The target is Translin from Brachyspira.

Target sequence: MAKISEAAKADCTRMQNKYKNLLAGIESKLVKVEKDLLTLEDSFEIAAKKIEAAVLYIQASSYIATTCYIAIEFIDVRSDNQLNDGRRYINKAIMLLEEVFGNHTDDSLSLNEEIHEYFKGKLSDEWKYKFICSFGYVIDYFKYCYGENSKWLQNFVEIEARFATIGKNMIDFKTYIKELSPELEGYKFRVKMMELVKKLLASAAEQYRTKYELQDKRLDDMKMALNIIASLRRIHVYLNENEESEEKKKMYDLWKKKLDADIKKMK

Starting minibinder sequence: MELTDVGREIAEELYEIIEENAEEFADIDDEDAIEEFLALLLDALVEILGDEDRARIFLKSNRGKLERAILARLRAYREEQ

Modelled complex:
Amino acid sequence: MAKISEAAKADCTRMQNKYKNLLAGIESKLVKVEKDLLTLEDSFEIAAKKIEAAVLYIQASSYIATTCYIAIEFIDVRSDNQLNDGRRYINKAIMLLEEVFGNHTDDSLSLNEEIHEYFKGKLSDEWKYKFICSFGYVIDYFKYCYGENSKWLQNFVEIEARFATIGKNMIDFKTYIKELSPELEGYKFRVKMMELVKKLLASAAEQYRTKYELQDKRLDDMKMALNIIASLRRIHVYLNENEESEEKKKMYDLWKKKLDADIKKMK
Amino acid sequence: MELTDVGREIAEELYEIIEENAEEFADIDDEDAIEEFLALLLDALVEILGDEDRARIFLKSNRGKLERAILARLRAYREEQ
């Protein structure tokens, strides 16, 4: 085995110190933002402050991930304890975003109409798209840092499903088709956001199905997979994507048959 | 680090930038064009990811693929002329 030099360990620590200092600064900002949340009474001002906090939690988690990535690259060391601290911040960001945009998976596409009206002109389509890309990359970064054989990776099936659902709920389905014209501001980002969300939902459903089939046989995991596929099919119907809608219907029916058969075996 | 759905989406953004800017750098040396493109891509990544350090890590992790895409696009543009 190659021996890790004292110079490599020193370089690792030196590079990590930058991000540890940045993390401390973000944590200080979070203390202030959390305190401010306790004083706000208007539901829309609370929602805006929650998005600010979620952004800071994601930044904090990314600095933790960068610190862990540096250790992997410089001295081939992984730290589950540090990564678990960062995952706690990811979970806080998810909770805050769910409180703002809703956690509805397979419900009406327009359940959060009032929040979308409030944020019109305040959160651009470009910002929403870039935010989902940025947050998604932080999630991927953590999964890489844990490593493909980590027992902690199973926590990301739920995290990624909630992330995909947040992405869906950040789309303004009331206006999407009306504003589907290349001349309108934000068009490119609205289209990219919709296409990305469809991919994220498909992946999340498959992850829950795989978890059910290959790992735990928990009925709730297959029920979640079914809910996500139904949500994705609802988007296909909304967009008049008939082939994709029929494909998802066939998938749903097949997976539902499997679940029903497994329930009967349990009796 | 293999690309996921989000990572591929980010990469597609960068490939569009390469496609759109080939004309600007087609008349300079390949080594200089690569550096100009990488600077442009870093700026775009900073905007997308909201974090310069994550942008630099993405760029480093994908540098070989991006350089090949830049060179392929420059060659294709030059042959179209």

All structures and binding effects described here are computed predictions, and none has been measured.

## Design 1

Binder Glu13 to Gln. In helix 1, Glu13 hydrogen-bonds to target Tyr129 and forms a salt bridge with Lys192.

Introducing this replacement is predicted to raise binding. Gln13 gives up the salt bridge, keeps the hydrogen bond and now rests against Tyr129, which may matter more than the charge. It is carried forward.

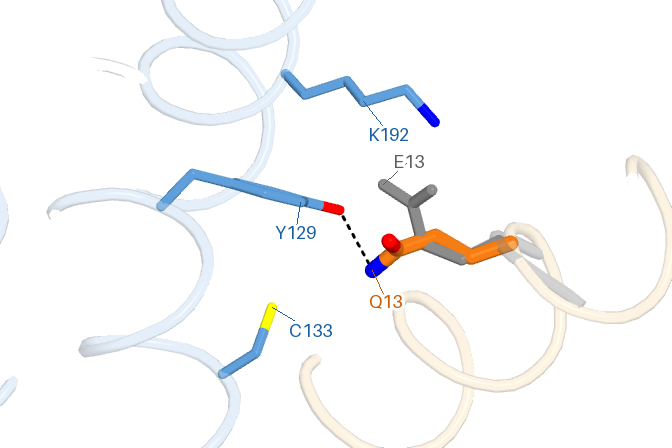
Glu13 to Gln, with the old side chain gray, the new one orange, and target Tyr129, Cys133 and Lys192 blue. Only one of the repeated predictions is pictured each time, with dashes for its possible hydrogen bonds; a bond that most other predictions lack is treated as absent in the text.

## Design 2

Binder Glu9 to Arg and Asp51 to Glu. Glu9, in helix 1, touches target Tyr129 and Leu196; loop residue Asp51 hydrogen-bonds to target Gln59.

When you put these into the binder, predicted affinity falls sharply. No reliable bound structure emerges, so contacts cannot explain the loss. Arginine may be repelled by target Lys192 and Lys199.

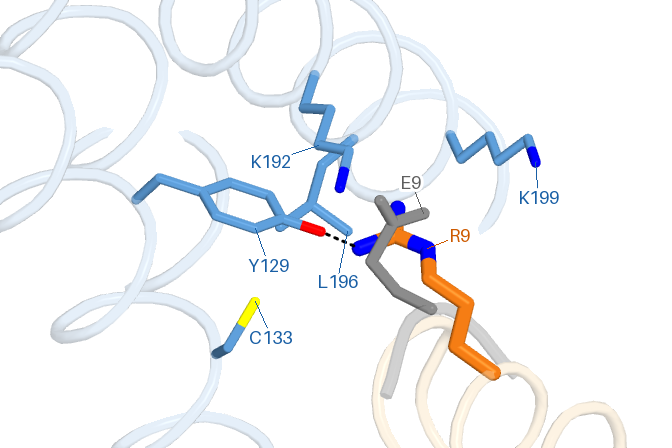
Glu9 to Arg, with target Tyr129, Lys192, Leu196 and Lys199.

## Design 3

Binder Glu9 to Ala and Ile48 to Met. Glu9 hydrogen-bonds to target Tyr129 and touches Leu196; Ile48, in helix 2, grazes target Lys130, Cys133 and Ser134.

From what the model says, this pair likely enhances binding. Ala9 keeps only the Leu196 contact, while Met48 lies against Lys130. Better nonpolar packing could be responsible, at either position. Both are kept.

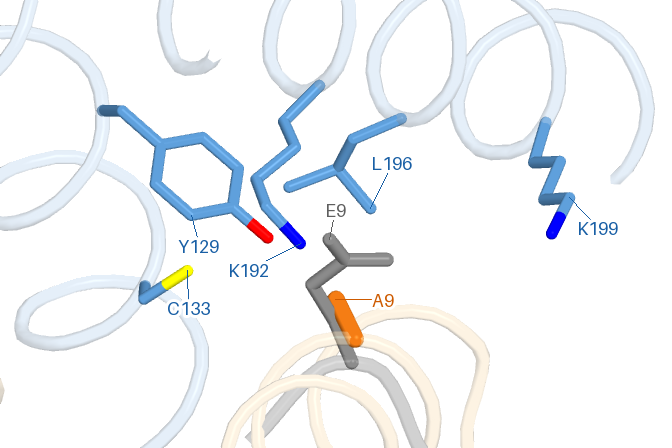
Glu9 to Ala, with target Tyr129 and Leu196.

## Design 4

Binder Gln13 to Asn and Glu47 to His. In the running best, Gln13 hydrogen-bonds to target Lys192; Glu47, in helix 2, forms a salt bridge with target Lys130 but sits near the like-charged Glu126.

If you make these replacements, modelled binding stays roughly put. Asn13 hydrogen-bonds to target Tyr129 and Lys192, and His47 hardly reaches Lys130. Losing an attraction and a repulsion together may balance out. Neither is kept.

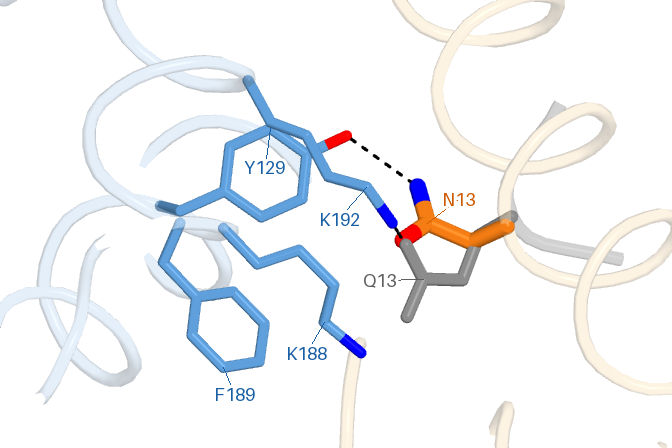
Gln13 to Asn, with target Tyr129 and Lys192.

## Design 5

Binder Val6 to Ile, Glu16 to Asp, Leu49 to Phe and Asp51 to Asn. In helix 1, Val6 touches target Cys133 and Gly136, and Glu16 pairs with target Lys192. Leu49, in helix 2, contacts target Ser134, while Asp51 brushes target Ser62 and Tyr63.

Seemingly, this variant's predicted affinity is higher than that of the running best. Ile6 additionally reaches target Tyr137, Phe163, Leu196 and Leu200. Asp16 keeps the salt bridge, Phe49 meets Ser134 and Tyr137, and Asn51 hydrogen-bonds to Ser62. Fuller hydrophobic packing is a plausible reason, though no replacement is tested alone. All four are carried forward.

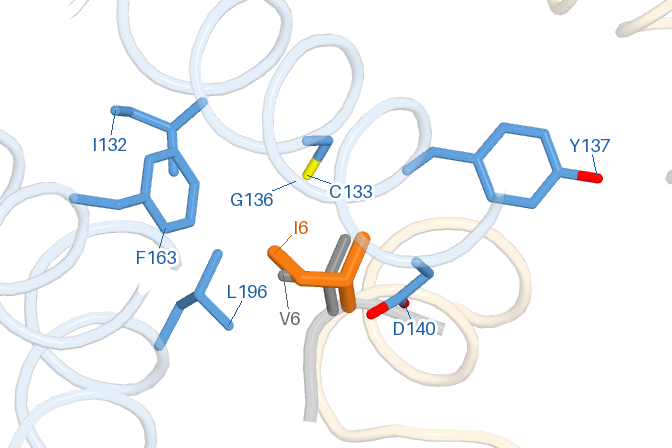
Val6 to Ile, with target Cys133, Tyr137, Phe163 and Leu196.

## Design 6

Binder Ala9 to Arg and Ile57 to Met. Ala9 touches target Leu196; Ile57, in helix 3, rests on target Tyr69 and Tyr141.

Introducing these is expected to lower binding greatly, and the complex cannot be modelled with confidence. Arg9 is shared with Design 2, which suggests that a long, positive side chain fits poorly near target Lys192, although Met57 may contribute.

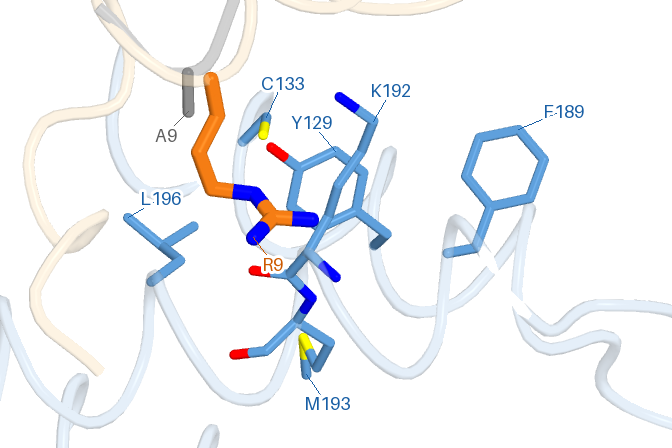
Ala9 to Arg, laid onto the earlier design's pose, with target Tyr129, Lys192 and Leu196.

## Design 7

Binder Ile10 to Val, Asp16 to Asn, Asp53 to Ala and Phe58 to Leu. In helix 1, Ile10 touches target Cys133 and Tyr137, and Asp16 pairs with target Lys192. In helix 3, Asp53 pairs with target Lys18 and hydrogen-bonds to Tyr19, while Phe58 leans on Tyr137.

When you put these into the binder, computed affinity falls steeply. Both salt bridges and the hydrogen bond disappear, and Val10 only skims Cys133. Ala53 and Leu58 still touch their tyrosines. Lost charge pairing and thinner packing probably add up.

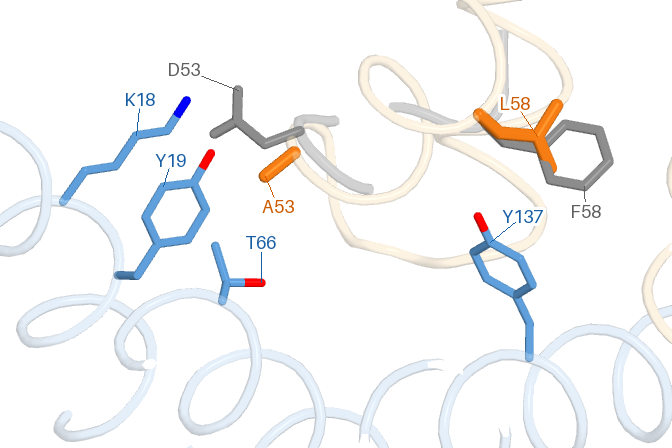
Asp53 to Ala and Phe58 to Leu, with target Lys18, Tyr19 and Tyr137.

## Design 8

Binder Ile17 to Val, in helix 1, and Ser61 to Glu, in helix 3. Neither original residue has a lasting contact with the target.

From what the model says, the pair likely diminishes binding. Val17 stays clear of the target and Glu61 just grazes target Tyr69, so the contacts do not explain the decline.

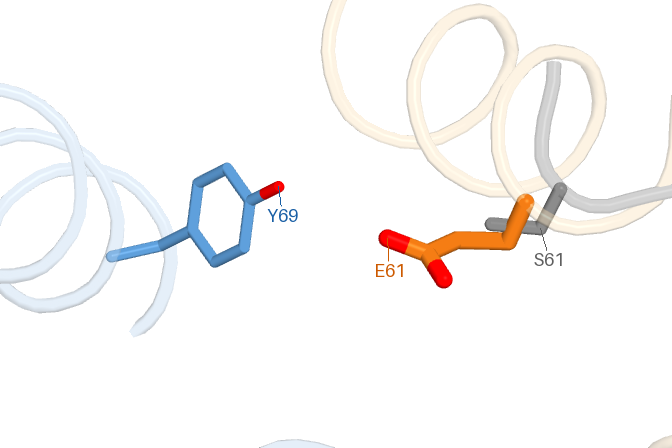
Ser61 to Glu, with target Tyr69.

## Design 9

Binder Met48 to Gln and Arg54 to Met. Met48 contacts target Lys130 and Ser134. Arg54, in helix 3, hydrogen-bonds to target Ser62 and lies against Tyr137, Val138 and Tyr141.

If you make these replacements, predicted binding goes up. Gln48 hydrogen-bonds to the Lys130 backbone. Met54 nestles among the arginine's former partners, and its backbone hydrogen-bonds to Tyr137. This largely nonpolar site may prefer an uncharged chain, though Gln48 could share the credit. Both are kept.

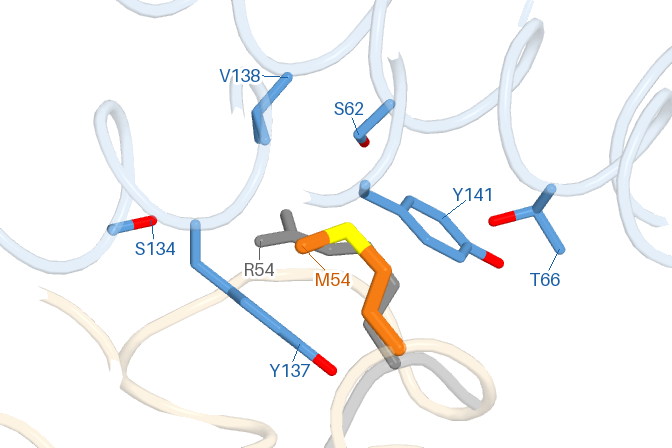
Arg54 to Met, with target Ser62, Tyr137, Val138 and Tyr141.

## Design 10

Binder Ile6 to Leu, Gln48 to Glu, Glu52 to Leu and Ile57 to Glu. Ile6 fills the patch around target Phe163, Gln48 bonds to target Lys130, Glu52 in helix 3 pairs with target Lys18, and Ile57 touches target Tyr69 and Tyr141.

This variant's computed affinity seems lower than that of the running best. Leu6 misses target Tyr137, Phe163 and Leu200, Glu48 loses the hydrogen bond, and Leu52 loses the salt bridge. Glu57 trades Tyr141 packing for a hydrogen bond to Tyr137. Any of these losses could matter.

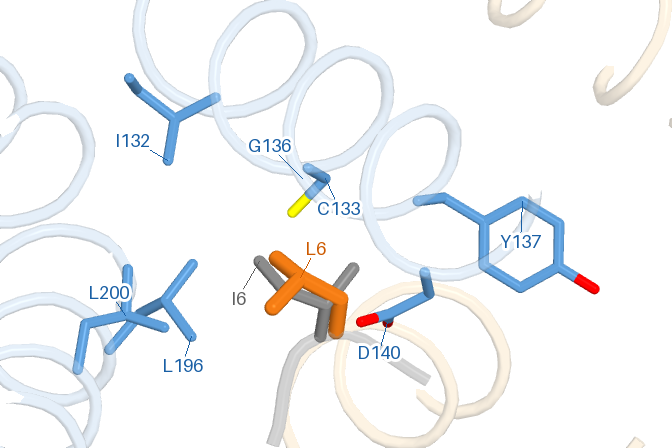
Ile6 to Leu, with target Cys133, Tyr137, Leu196 and Leu200.

## Design 11

Binder Met54 to Ser and Phe58 to Tyr. Met54 sits among target Ser62, Tyr137, Val138 and Tyr141; Phe58 also touches Tyr137.

Introducing these is predicted to lower binding substantially. Ser54 only hydrogen-bonds to target Thr66. Tyr58 still touches Tyr137, but both positions lose their backbone hydrogen bonds to it. Serine is probably too small for the site, though Tyr58 may also cost something.

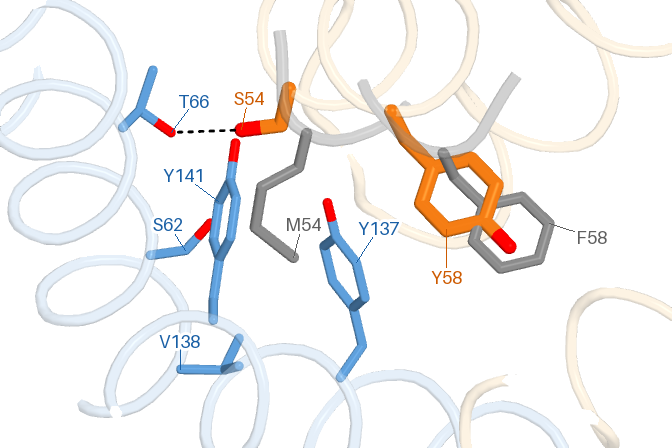
Met54 to Ser and Phe58 to Tyr, with target Thr66, Tyr137, Val138 and Tyr141.

## Design 12

Binder Ala9 to Asn and Ile57 to Tyr. Ala9 touches target Leu196; Ile57 touches target Tyr69 and Tyr141.

When you put these into the binder, expected affinity roughly holds. Asn9 adds a hydrogen bond to target Tyr129, and Tyr57 extends to target Tyr144. Binder Glu12 loses its salt bridge with target Lys192, perhaps offsetting the gains. The running best stands.

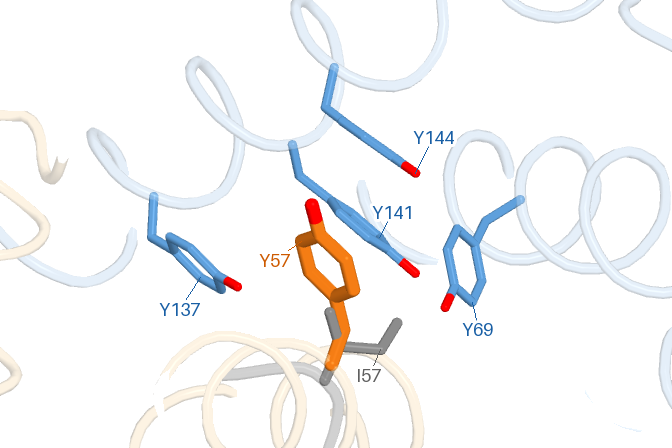
Ile57 to Tyr, with target Tyr69, Tyr141 and Tyr144.

## Design 13

Binder Asp5 to Asn and Glu20 to Asp, both in helix 1. Asp5 lies against target Lys199; Glu20 pairs with target Lys188.

From what the model says, these likely have little effect on binding. Asn5 keeps its contact, while the shorter Asp20 loses the salt bridge, which appears dispensable. Neither is kept.

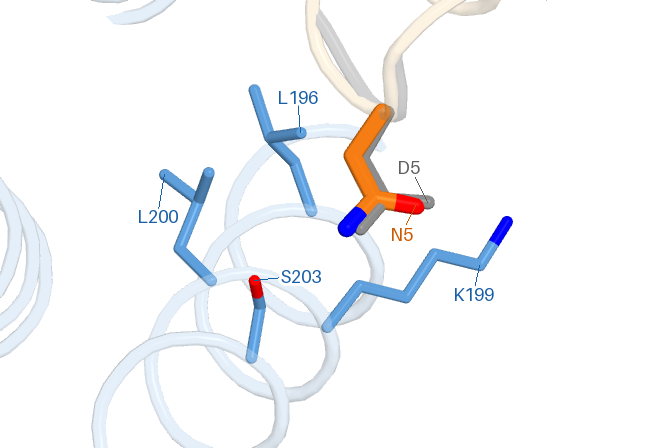
Asp5 to Asn, with target Lys199 and Ser203.

## Design 14

Binder Gly7 to Ile and Ser61 to Glu. Gly7, in helix 1, brushes target Asp140; Ser61 has no regular partner.

If you make these replacements, modelled binding stays about level. Ile7 meets target Tyr137 and Glu61 skims target Tyr69. Either both matter little, or Ile7 offsets a cost of Glu61, which also features in Design 8. Neither is kept.

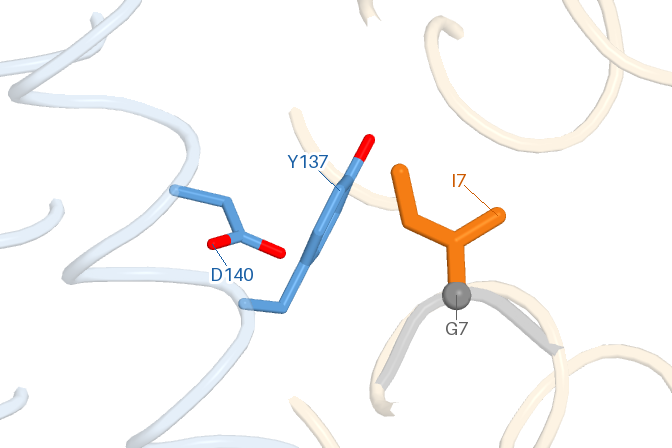
Gly7 to Ile, with target Tyr137 and Asp140.

## Design 15

Binder Thr4 to His, Asp5 to Tyr, Ile10 to Trp and Asn51 to Tyr. Loop residue Thr4 hydrogen-bonds to target Asp140, and Asn51 to target Ser62 and Thr66. Asp5 touches target Lys199, and Ile10 touches target Cys133 and Tyr137.

Seemingly, this variant's predicted affinity is far lower than that of the running best. It has no dependable placement on the target, so its contacts are unknown. Four bulkier side chains may crowd the interface.

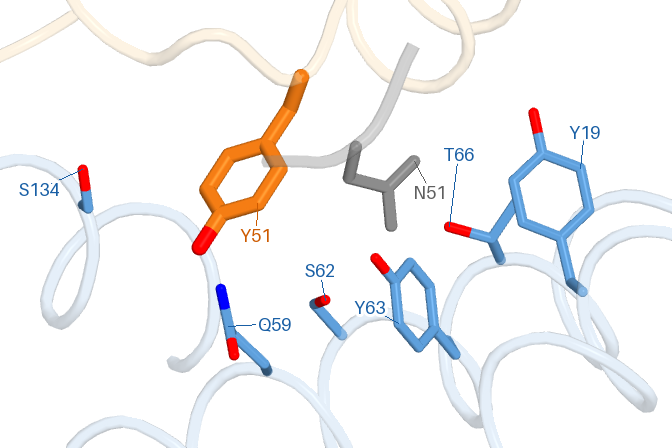
Asn51 to Tyr, with target Ser62, Tyr63 and Thr66.

## What the predictions favor

Design 9 is the overall best and is predicted to bind far better than the start. It carries Val6 to Ile, Glu9 to Ala, Glu13 to Gln, Glu16 to Asp, Ile48 to Gln, Leu49 to Phe, Asp51 to Asn and Arg54 to Met.

Final sequence: MELTDIGRAIAEQLYDIIEENAEEFADIDDEDAIEEFLALLLDALVEQFGNEDMARIFLKSNRGKLERAILARLRAYREEQ

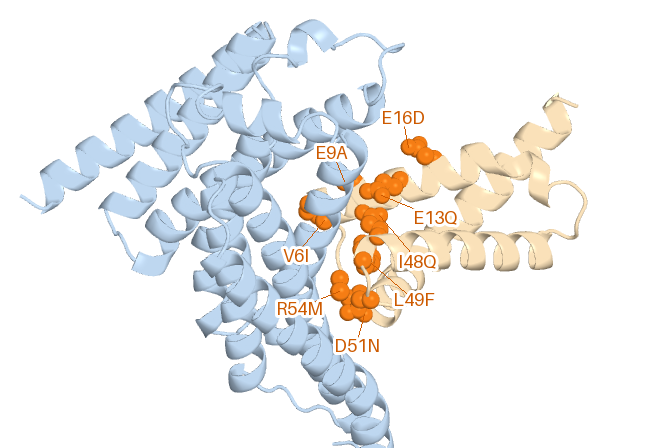
The final complex, with the target pale blue, the binder pale orange and the replaced side chains as orange spheres.

The predictions favor hydrophobic side chains around target Tyr137: isoleucine at binder positions 6 and 10, phenylalanine at 49 and 58, and methionine at 54, with isoleucine or tyrosine at 57 against target Tyr69 and Tyr141. Around this core, they favor neutral amides at binder positions 13, 48 and 51, a small neutral residue at 9, and acids at 16, 52 and 53 near target lysines.

They disfavor designs with arginine at binder position 9, smaller residues at 10, 53 or 54, or bulky rings at 4, 5, 10 and 51 together. Only Glu13 to Gln is tested alone, so the other preferences are inferred from combined replacements.